# Fitting an antibody to an Hsp20/alpha crystallin family protein

How does an antibody hold a surface where charged and greasy side chains lie side by side? Covering hydrocarbon is usually favorable, but covering a charge strips away its water, a cost that a polar partner has to repay. That was the problem at this site on an Hsp20/alpha crystallin family protein from Euryarchaeota, whose strands and loops mix lysines and carboxylates with nonpolar residues.

The target sequence: MIRRYYIITRDANHSFKENYWHINYCSCNNVEPLTEFNETKESLIATLDMPCVEKEKIEVTSEEKFIRVFAPTTKGFCFKRDINLPFSTYPEKVHATFKKGILVIEIPKKIKHFKVEIK

The starting antibody Fv: VH: QVQLVQSGAEVKKPGASVKVSCKASGYTFTNYFINWMRQAPGQGLEWMGWIYTYYGIPTYADKFQGRVTFTLDTSISTAYMELSRLRSDDTAVYYCARDRGGGLSGLAYWGQGTLVTVSS VL: DVVMTQSPLSLPVTLGQPASISCRSSQSLQLLPNFYSLHWYLQKPGQSPQLLIYLASNRFSGVPDRFSGSGSGTDFTLKISRVEAEDVGVYYCMQSLEFPDTFGQGTKLEIK

Predicted starting complex, target first:
């Protein structure tokens, strides 16, 4: 099953920023890339189909529970995807590679559990 | 059940064209790439290219650029490969296969193959 | 193009014995720090290829656990711990990191 949604972000302040926001993220100009998630014990792997994109123009940013992807295409629209993580990650350990028009992001999970030895 | 069913065997003369169909079932057709490979008799596998079914955008191996065309009919979940200006060394079994892309999966589901024979 | 080199090209094996097939690429197949875009297929006589191992070491669903894949960088190995009669066919490695996707030459496994 594929879910499409247009990702709309806004600046946290002025009406001028709101106008800028609409211009940059209007649904007529932004497309959510086809995305698949594969989970391992250690990581979540996101695969985003982004044809007609130049690698050097892809922006991927990470926070502890959030990843944003943005890439302008050579066809006059932009790919945009926001990913809300169901776990915390180490943002500095998120790794991305772009090959064959596909962005692959490895998102490591923080390990919060430790086995307690019984004495 | 994921299934890819290809069109039947074809016999062609040099200089002609052939169009092989690949009908998908058991999954959402536009969620996966379709790859095309061929295998000459007694030989190994050769990748010809793939098509982003969602966007309808093909990528061809350089060897086939200018002679091959990948198309889709999403209304019947079918992919097509057309190879033109056929030569005797195009005699091969042609396969379609479903791929997720991104290097995260192999080609898990293949069609049964279509023999194309090019002879005078 | 990434060149994939398999060895051996012909592999006669006694039933029940282990088998090992090597695949070497002309460049690193690293997709992510712990993932390599290298896959293994078996083509049984008269059949389409079937996926055995993806991303160097992951068995595809339904593949017996006697099949295992390993390797990194440019050197990869498919192992069969105990060869069975149903394992007869041609084994291919494939890289999917760079266009065009490329296959090794194939390794024909036979029971001797």
């Amino acid at each position: 099953m594929i879910r499409r949604y247009y990702i709309i972000t806004r600046d946290a302040n002025h009406s001028f920023k709101e106008n800028y926001w609409h211009i940059n993220y209007c649904s007529c100009n932004n497309v959510e890339p086809l995305t698949e998630f594969n989970e391992t014990k250690e990581s979540l792997i996101a695969t985003l189909d982004m044809p007609c994109v130049e690698k050097e123009k892809i922006e991927v940013t990470s926070e502890e529970k959030f990843i944003r992807v943005f890439a302008p295409t050579t066809k006059g629209f932009c790919f945009k995807r926001d990913i809300n993580l169901p776990f915390s990650t180490y943002p500095e350990k998120v790794h991305a590679t772009f090959k064959k028009g596909i962005l692959v992001i490895e998102i490591p999970k923080k390990i919060k559990h430790f086995k307690v030895e019984i004495k | 059940q994921v299934q890819l069913v290809q069109s039947g065997a074809e016999v062609k003369k040099p200089g002609a064209s052939v169009k092989v169909s690949c009908k998908a079932s058991g999954y959402t057709f536009t969620n996966y790439f379709i790859n095309w490979m061929r295998q000459a008799p007694g030989q190994g596998l050769e990748w010809m290219g793939w098509i982003y079914t969602y966007y309808g955008i093909p990528t061809y191996a350089d060897k086939f650029q200018g002679r091959v065309t990948f198309t889709l009919d999403t209304s019947i979940s079918t992919a097509y490969m057309e190879l033109s200006r056929l030569r005797s060394d195009d005699t091969a079994v042609y396969y379609c296969a479903r791929d997720r892309g991104g290097g995260l999966s192999g080609l898990a589901y293949w069609g049964q193959g279509t023999l194309v024979t090019v002879s005078s | 193009d990434v060149v994939m080199t398999q060895s051996p090209l012909s592999l006669p094996v006694t039933l029940g014995q282990p088998a090992s097939i090597s695949c070497r690429s002309s460049q690193s197949l690293q997709l992510l720090p712990n993932f390599y875009s290298l896959h293994w297929y078996l083509q049984k006589p008269g059949q389409s290829p079937q996926l055995l191992i993806y991303l160097a070491s992951n068995r595809f669903s339904g593949v017996p656990d006697r099949f295992s894949g390993s390797g990194s960088g440019t050197d990869f190995t498919l192992k069969i711990s105990r060869v069975e009669a149903e394992d007869v066919g041609v084994y291919y490695c494939m890289q999917s990191l760079e266009f065009p996707d490329t296959f090794g030459q194939g390794t024909k496994l036979e029971i001797k």

Every structure and binding outcome here was predicted by computer, and none was measured. Antibody residues carry a VH or VL label, and numbering runs sequentially along each chain, with no antibody numbering scheme. Each variant was built on the best design so far, the baseline, and compared with it.

## The VL loops and CDR-H3

We begin with VL N34L/F99I, which was predicted to bind far worse than the start. VL N34 in CDR-L1 had only grazed target E106, while VL F99 in CDR-L3 had rested against target K100. The variant had no reliable pose, and the effects of the two swaps could not be separated.

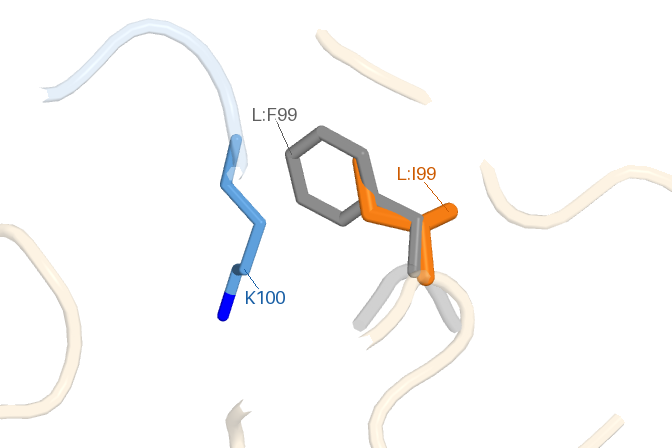
VL F99I beside target K100, with the variant overlaid on the earlier pose, the old side chain gray, the new one orange and the target blue. The close-ups each come from a single predicted structure, whose polar contacts are dashed; the discussion ignores those that don't recur across predictions.

VH L104Q ranked lower than the start. This CDR-H3 leucine had brushed target V104, and with glutamine the antibody could not be placed with confidence. A polar amide may have been a poor match for that partly nonpolar patch.

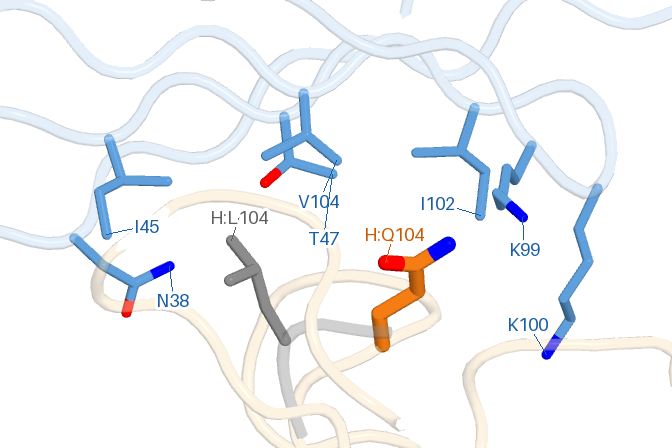
VH L104Q among target residues including K100, I102 and V104.

With VL F99L alone, predicted binding was sharply reduced. No dependable pose remained to inspect, but a flat ring plausibly covered the hydrocarbon stem of target K100 better than a branched leucine could.

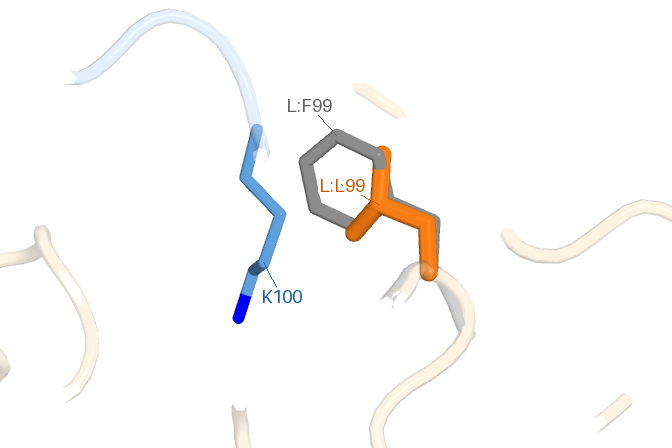
VL F99L and target K100, with the variant overlaid on the earlier pose.

VH R100I improved predicted binding and became the baseline. The CDR-H3 arginine had made only glancing contact with target E36, and isoleucine had no steady target partner. Elsewhere, the backbone of VL L31 gained a hydrogen bond to target T97. The benefit was probably indirect, perhaps from removing a poorly paired charge or settling the loop.

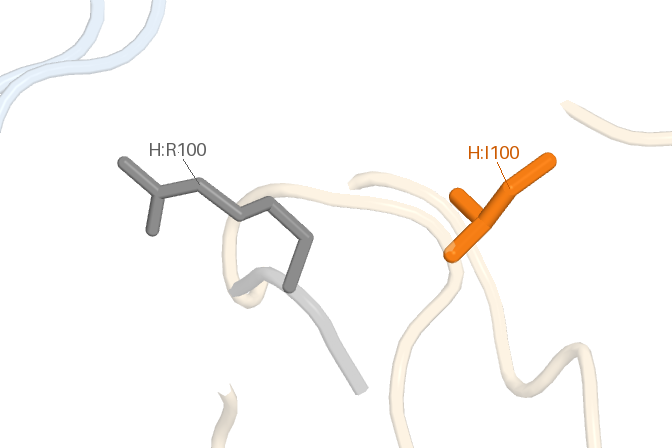
VH R100I, with the old binder overlaid on the new pose and no target residue near enough to draw.

On this new baseline, VL F99L was predicted to bind worse. Leucine still lay against target K100, but the hydrogen bond from VL L31 to target T97 disappeared. The penalty was milder than before, yet both backgrounds suggested a preference for the ring.

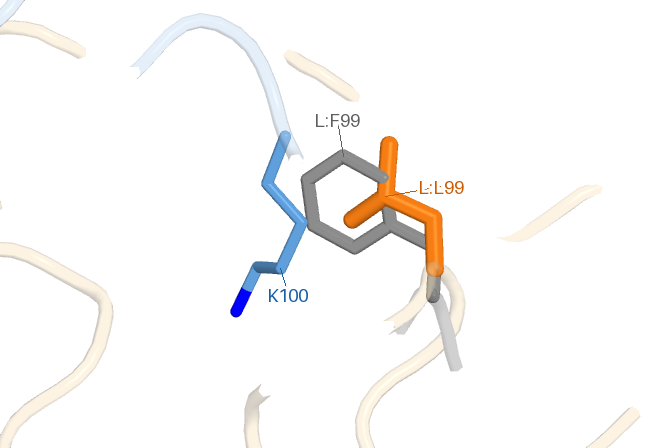
VL F99L next to target K100.

## The VH loops and their VL neighbors

The pair VH Y55K and VL P33N ranked lower than the baseline. The CDR-H2 tyrosine had covered target P51 and F79 and hydrogen-bonded to the backbone of target L34; lysine instead met target V31 and F77. VL P33 had skimmed target H95 and E106, and asparagine kept only the latter touch.

The pose shifted, bringing VH Y52 against target L34 and VH I57 against target C52, while VL L31 lost its hydrogen bond. Losing the tyrosine may have mattered, but neither swap was tested alone.

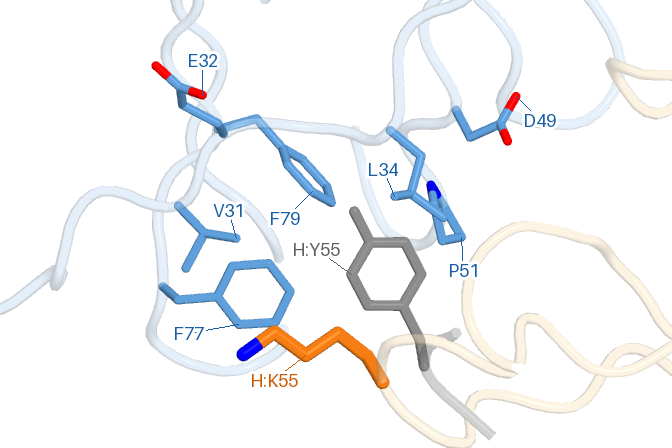
VH Y55K with target residues including V31, L34, P51, F77 and F79.

VH L104T greatly reduced predicted binding. In the baseline, this leucine nestled against target K100 and I102. Threonine only just reached those residues and target V104, and a new backbone hydrogen bond from VH G103 to target K100 did not compensate. Together with the glutamine result, this pointed to a need for nonpolar bulk.

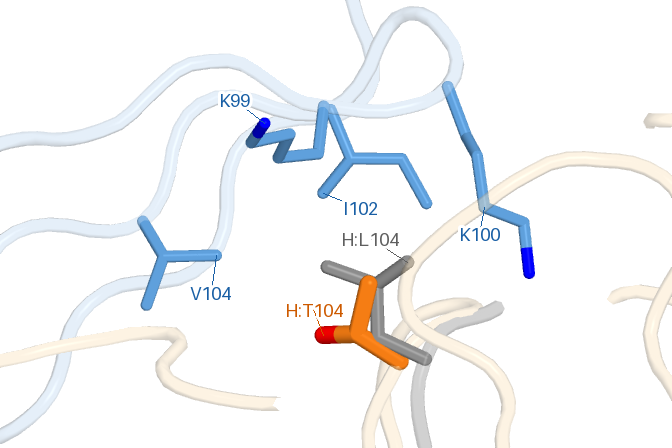
VH L104T near target K99, K100, I102 and V104.

VH N31L/W50E ranked far lower. VH N31 in CDR-H1 had lightly touched target L34, whereas VH W50 in CDR-H2 had pressed against target K100 and I102. The variant gave no trustworthy pose. Trading a broad ring for a carboxylate was the likelier cause, although the pairing left that unproven.

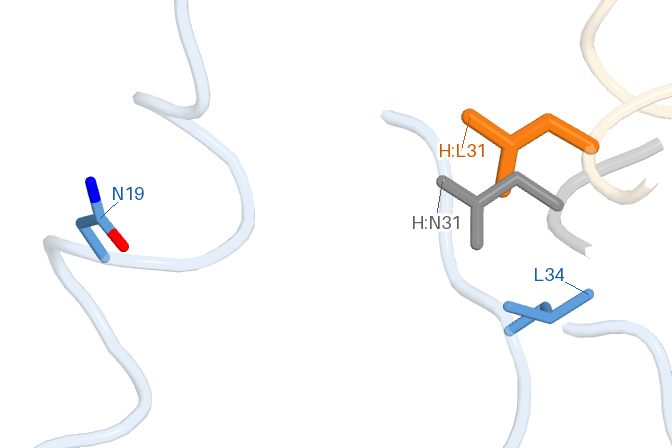
VH N31L with target N19 and L34.

VL D101Y was predicted to bind far worse, so the baseline still carried only VH R100I. The CDR-L3 aspartate had formed a salt bridge with target K100, and with tyrosine the pose became uncertain. A lysine so enclosed by nonpolar side chains probably needed its countercharge.

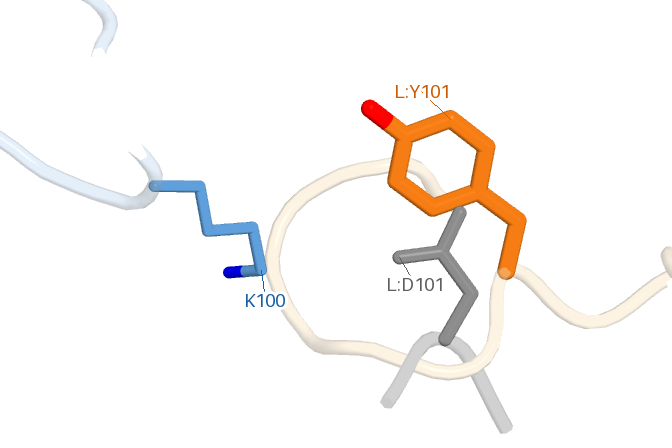
VL D101Y beside target K100.

## CDR-H2 and CDR-L2

With VH Y52M, predicted binding was greatly improved, and the swap was carried forward. Tyrosine had leaned on target D49 and P51 and hydrogen-bonded to the backbone of target K100. Methionine kept only the contact with target P51, in a shifted pose. The contacts alone did not explain the gain; a slimmer, flexible side chain may have let the antibody seat more comfortably.

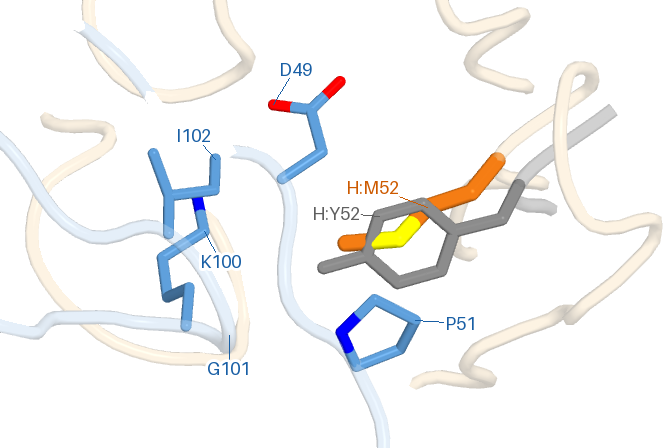
VH Y52M amid target D49, P51, K100, G101 and I102.

VH T53V left predicted binding essentially unchanged, and the baseline stood. Neither threonine nor the similarly sized valine made lasting contact with the target.

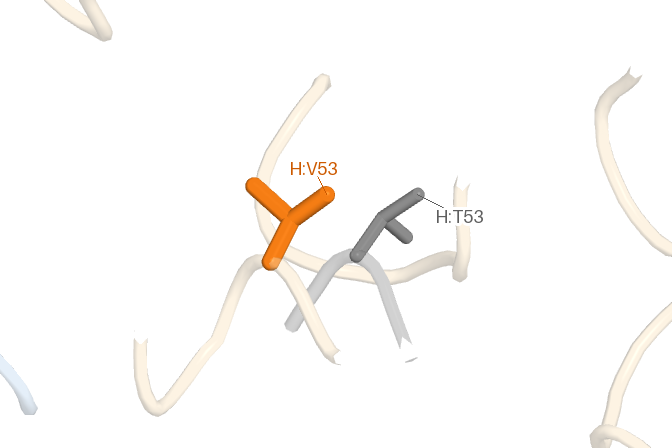
VH T53V, with no target residue close enough to show.

VH M52R/T53V ranked higher, and both swaps entered the baseline. Arginine stayed against target P51, restored the hydrogen bond to the backbone of target K100 and added a salt bridge with target D49, although VL F35 lost contact with target I45. Since VH T53V alone had been neutral, arginine probably supplied the gain. It offered methionine's flexibility with a positive tip suited to the nearby carboxylate.

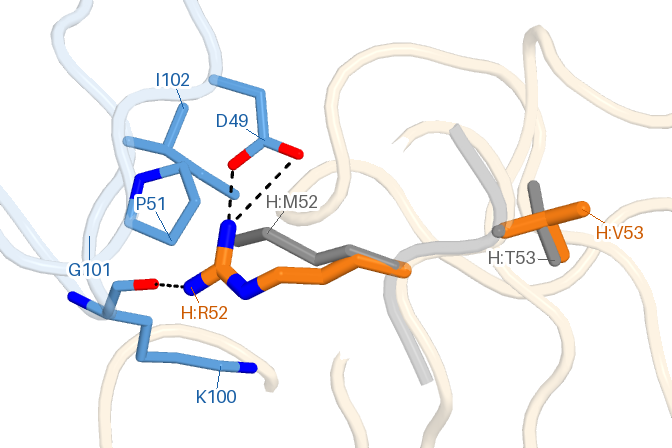
VH M52R/T53V with target residues including D49, P51 and K100.

VL A56V ranked about level with the baseline and was not kept. This CDR-L2 position had no steady target contact as alanine or valine, so the added bulk apparently had nothing to engage.

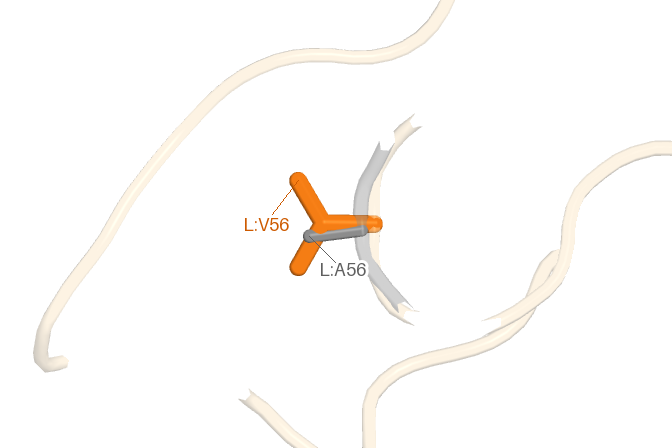
VL A56V, with no target residue within drawing range.

VH Y54F made little difference to predicted binding, and tyrosine stayed. Either ring rested on target L34, suggesting that the hydroxyl contributed little at this CDR-H2 position.

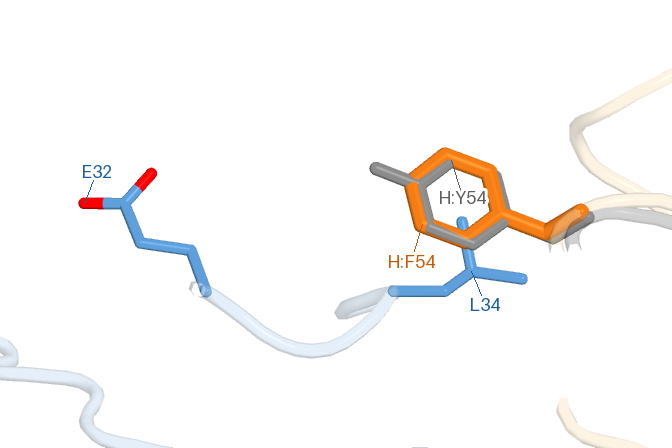
VH Y54F near target E32 and L34.

## The whole interface

The best design carried VH Y52R/T53V/R100I with an unchanged VL. It was predicted to bind far better than the start, with a confidently modelled interface.

Its sequence: VH: QVQLVQSGAEVKKPGASVKVSCKASGYTFTNYFINWMRQAPGQGLEWMGWIRVYYGIPTYADKFQGRVTFTLDTSISTAYMELSRLRSDDTAVYYCARDIGGGLSGLAYWGQGTLVTVSS VL: DVVMTQSPLSLPVTLGQPASISCRSSQSLQLLPNFYSLHWYLQKPGQSPQLLIYLASNRFSGVPDRFSGSGSGTDFTLKISRVEAEDVGVYYCMQSLEFPDTFGQGTKLEIK

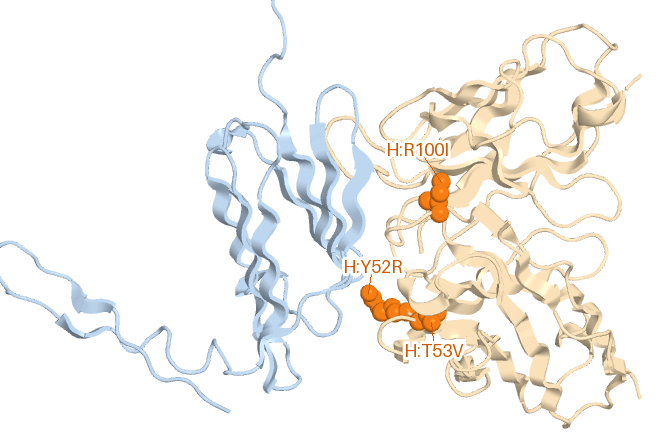
The final complex, with the target pale blue, the binder pale orange and the side chains that differ from the start as orange spheres.

So what did this target want? Around target K100, the predictions favored a nonpolar sleeve with a countercharge: phenylalanine at VL 99, leucine at VH 104, probably tryptophan at VH 50, and aspartate at VL 101. Near target D49 and P51, they favored a long, flexible side chain at VH 52, with arginine the best of those tried. Either tested ring served at VH 54, and tyrosine at VH 55 looked worth keeping. Away from steady contact, isoleucine was preferred to arginine at VH 100.

Other modelled contacts went untested, including the salt bridge from VL E98 to target K99 and the nonpolar contacts of VH F33, VL L31 and VL L32 along the target's strands. The swaps to avoid, by these predictions, were those that put a polar residue at VH 104, a branched aliphatic in place of the VL 99 ring, or a bulky neutral residue in place of the VL 101 carboxylate.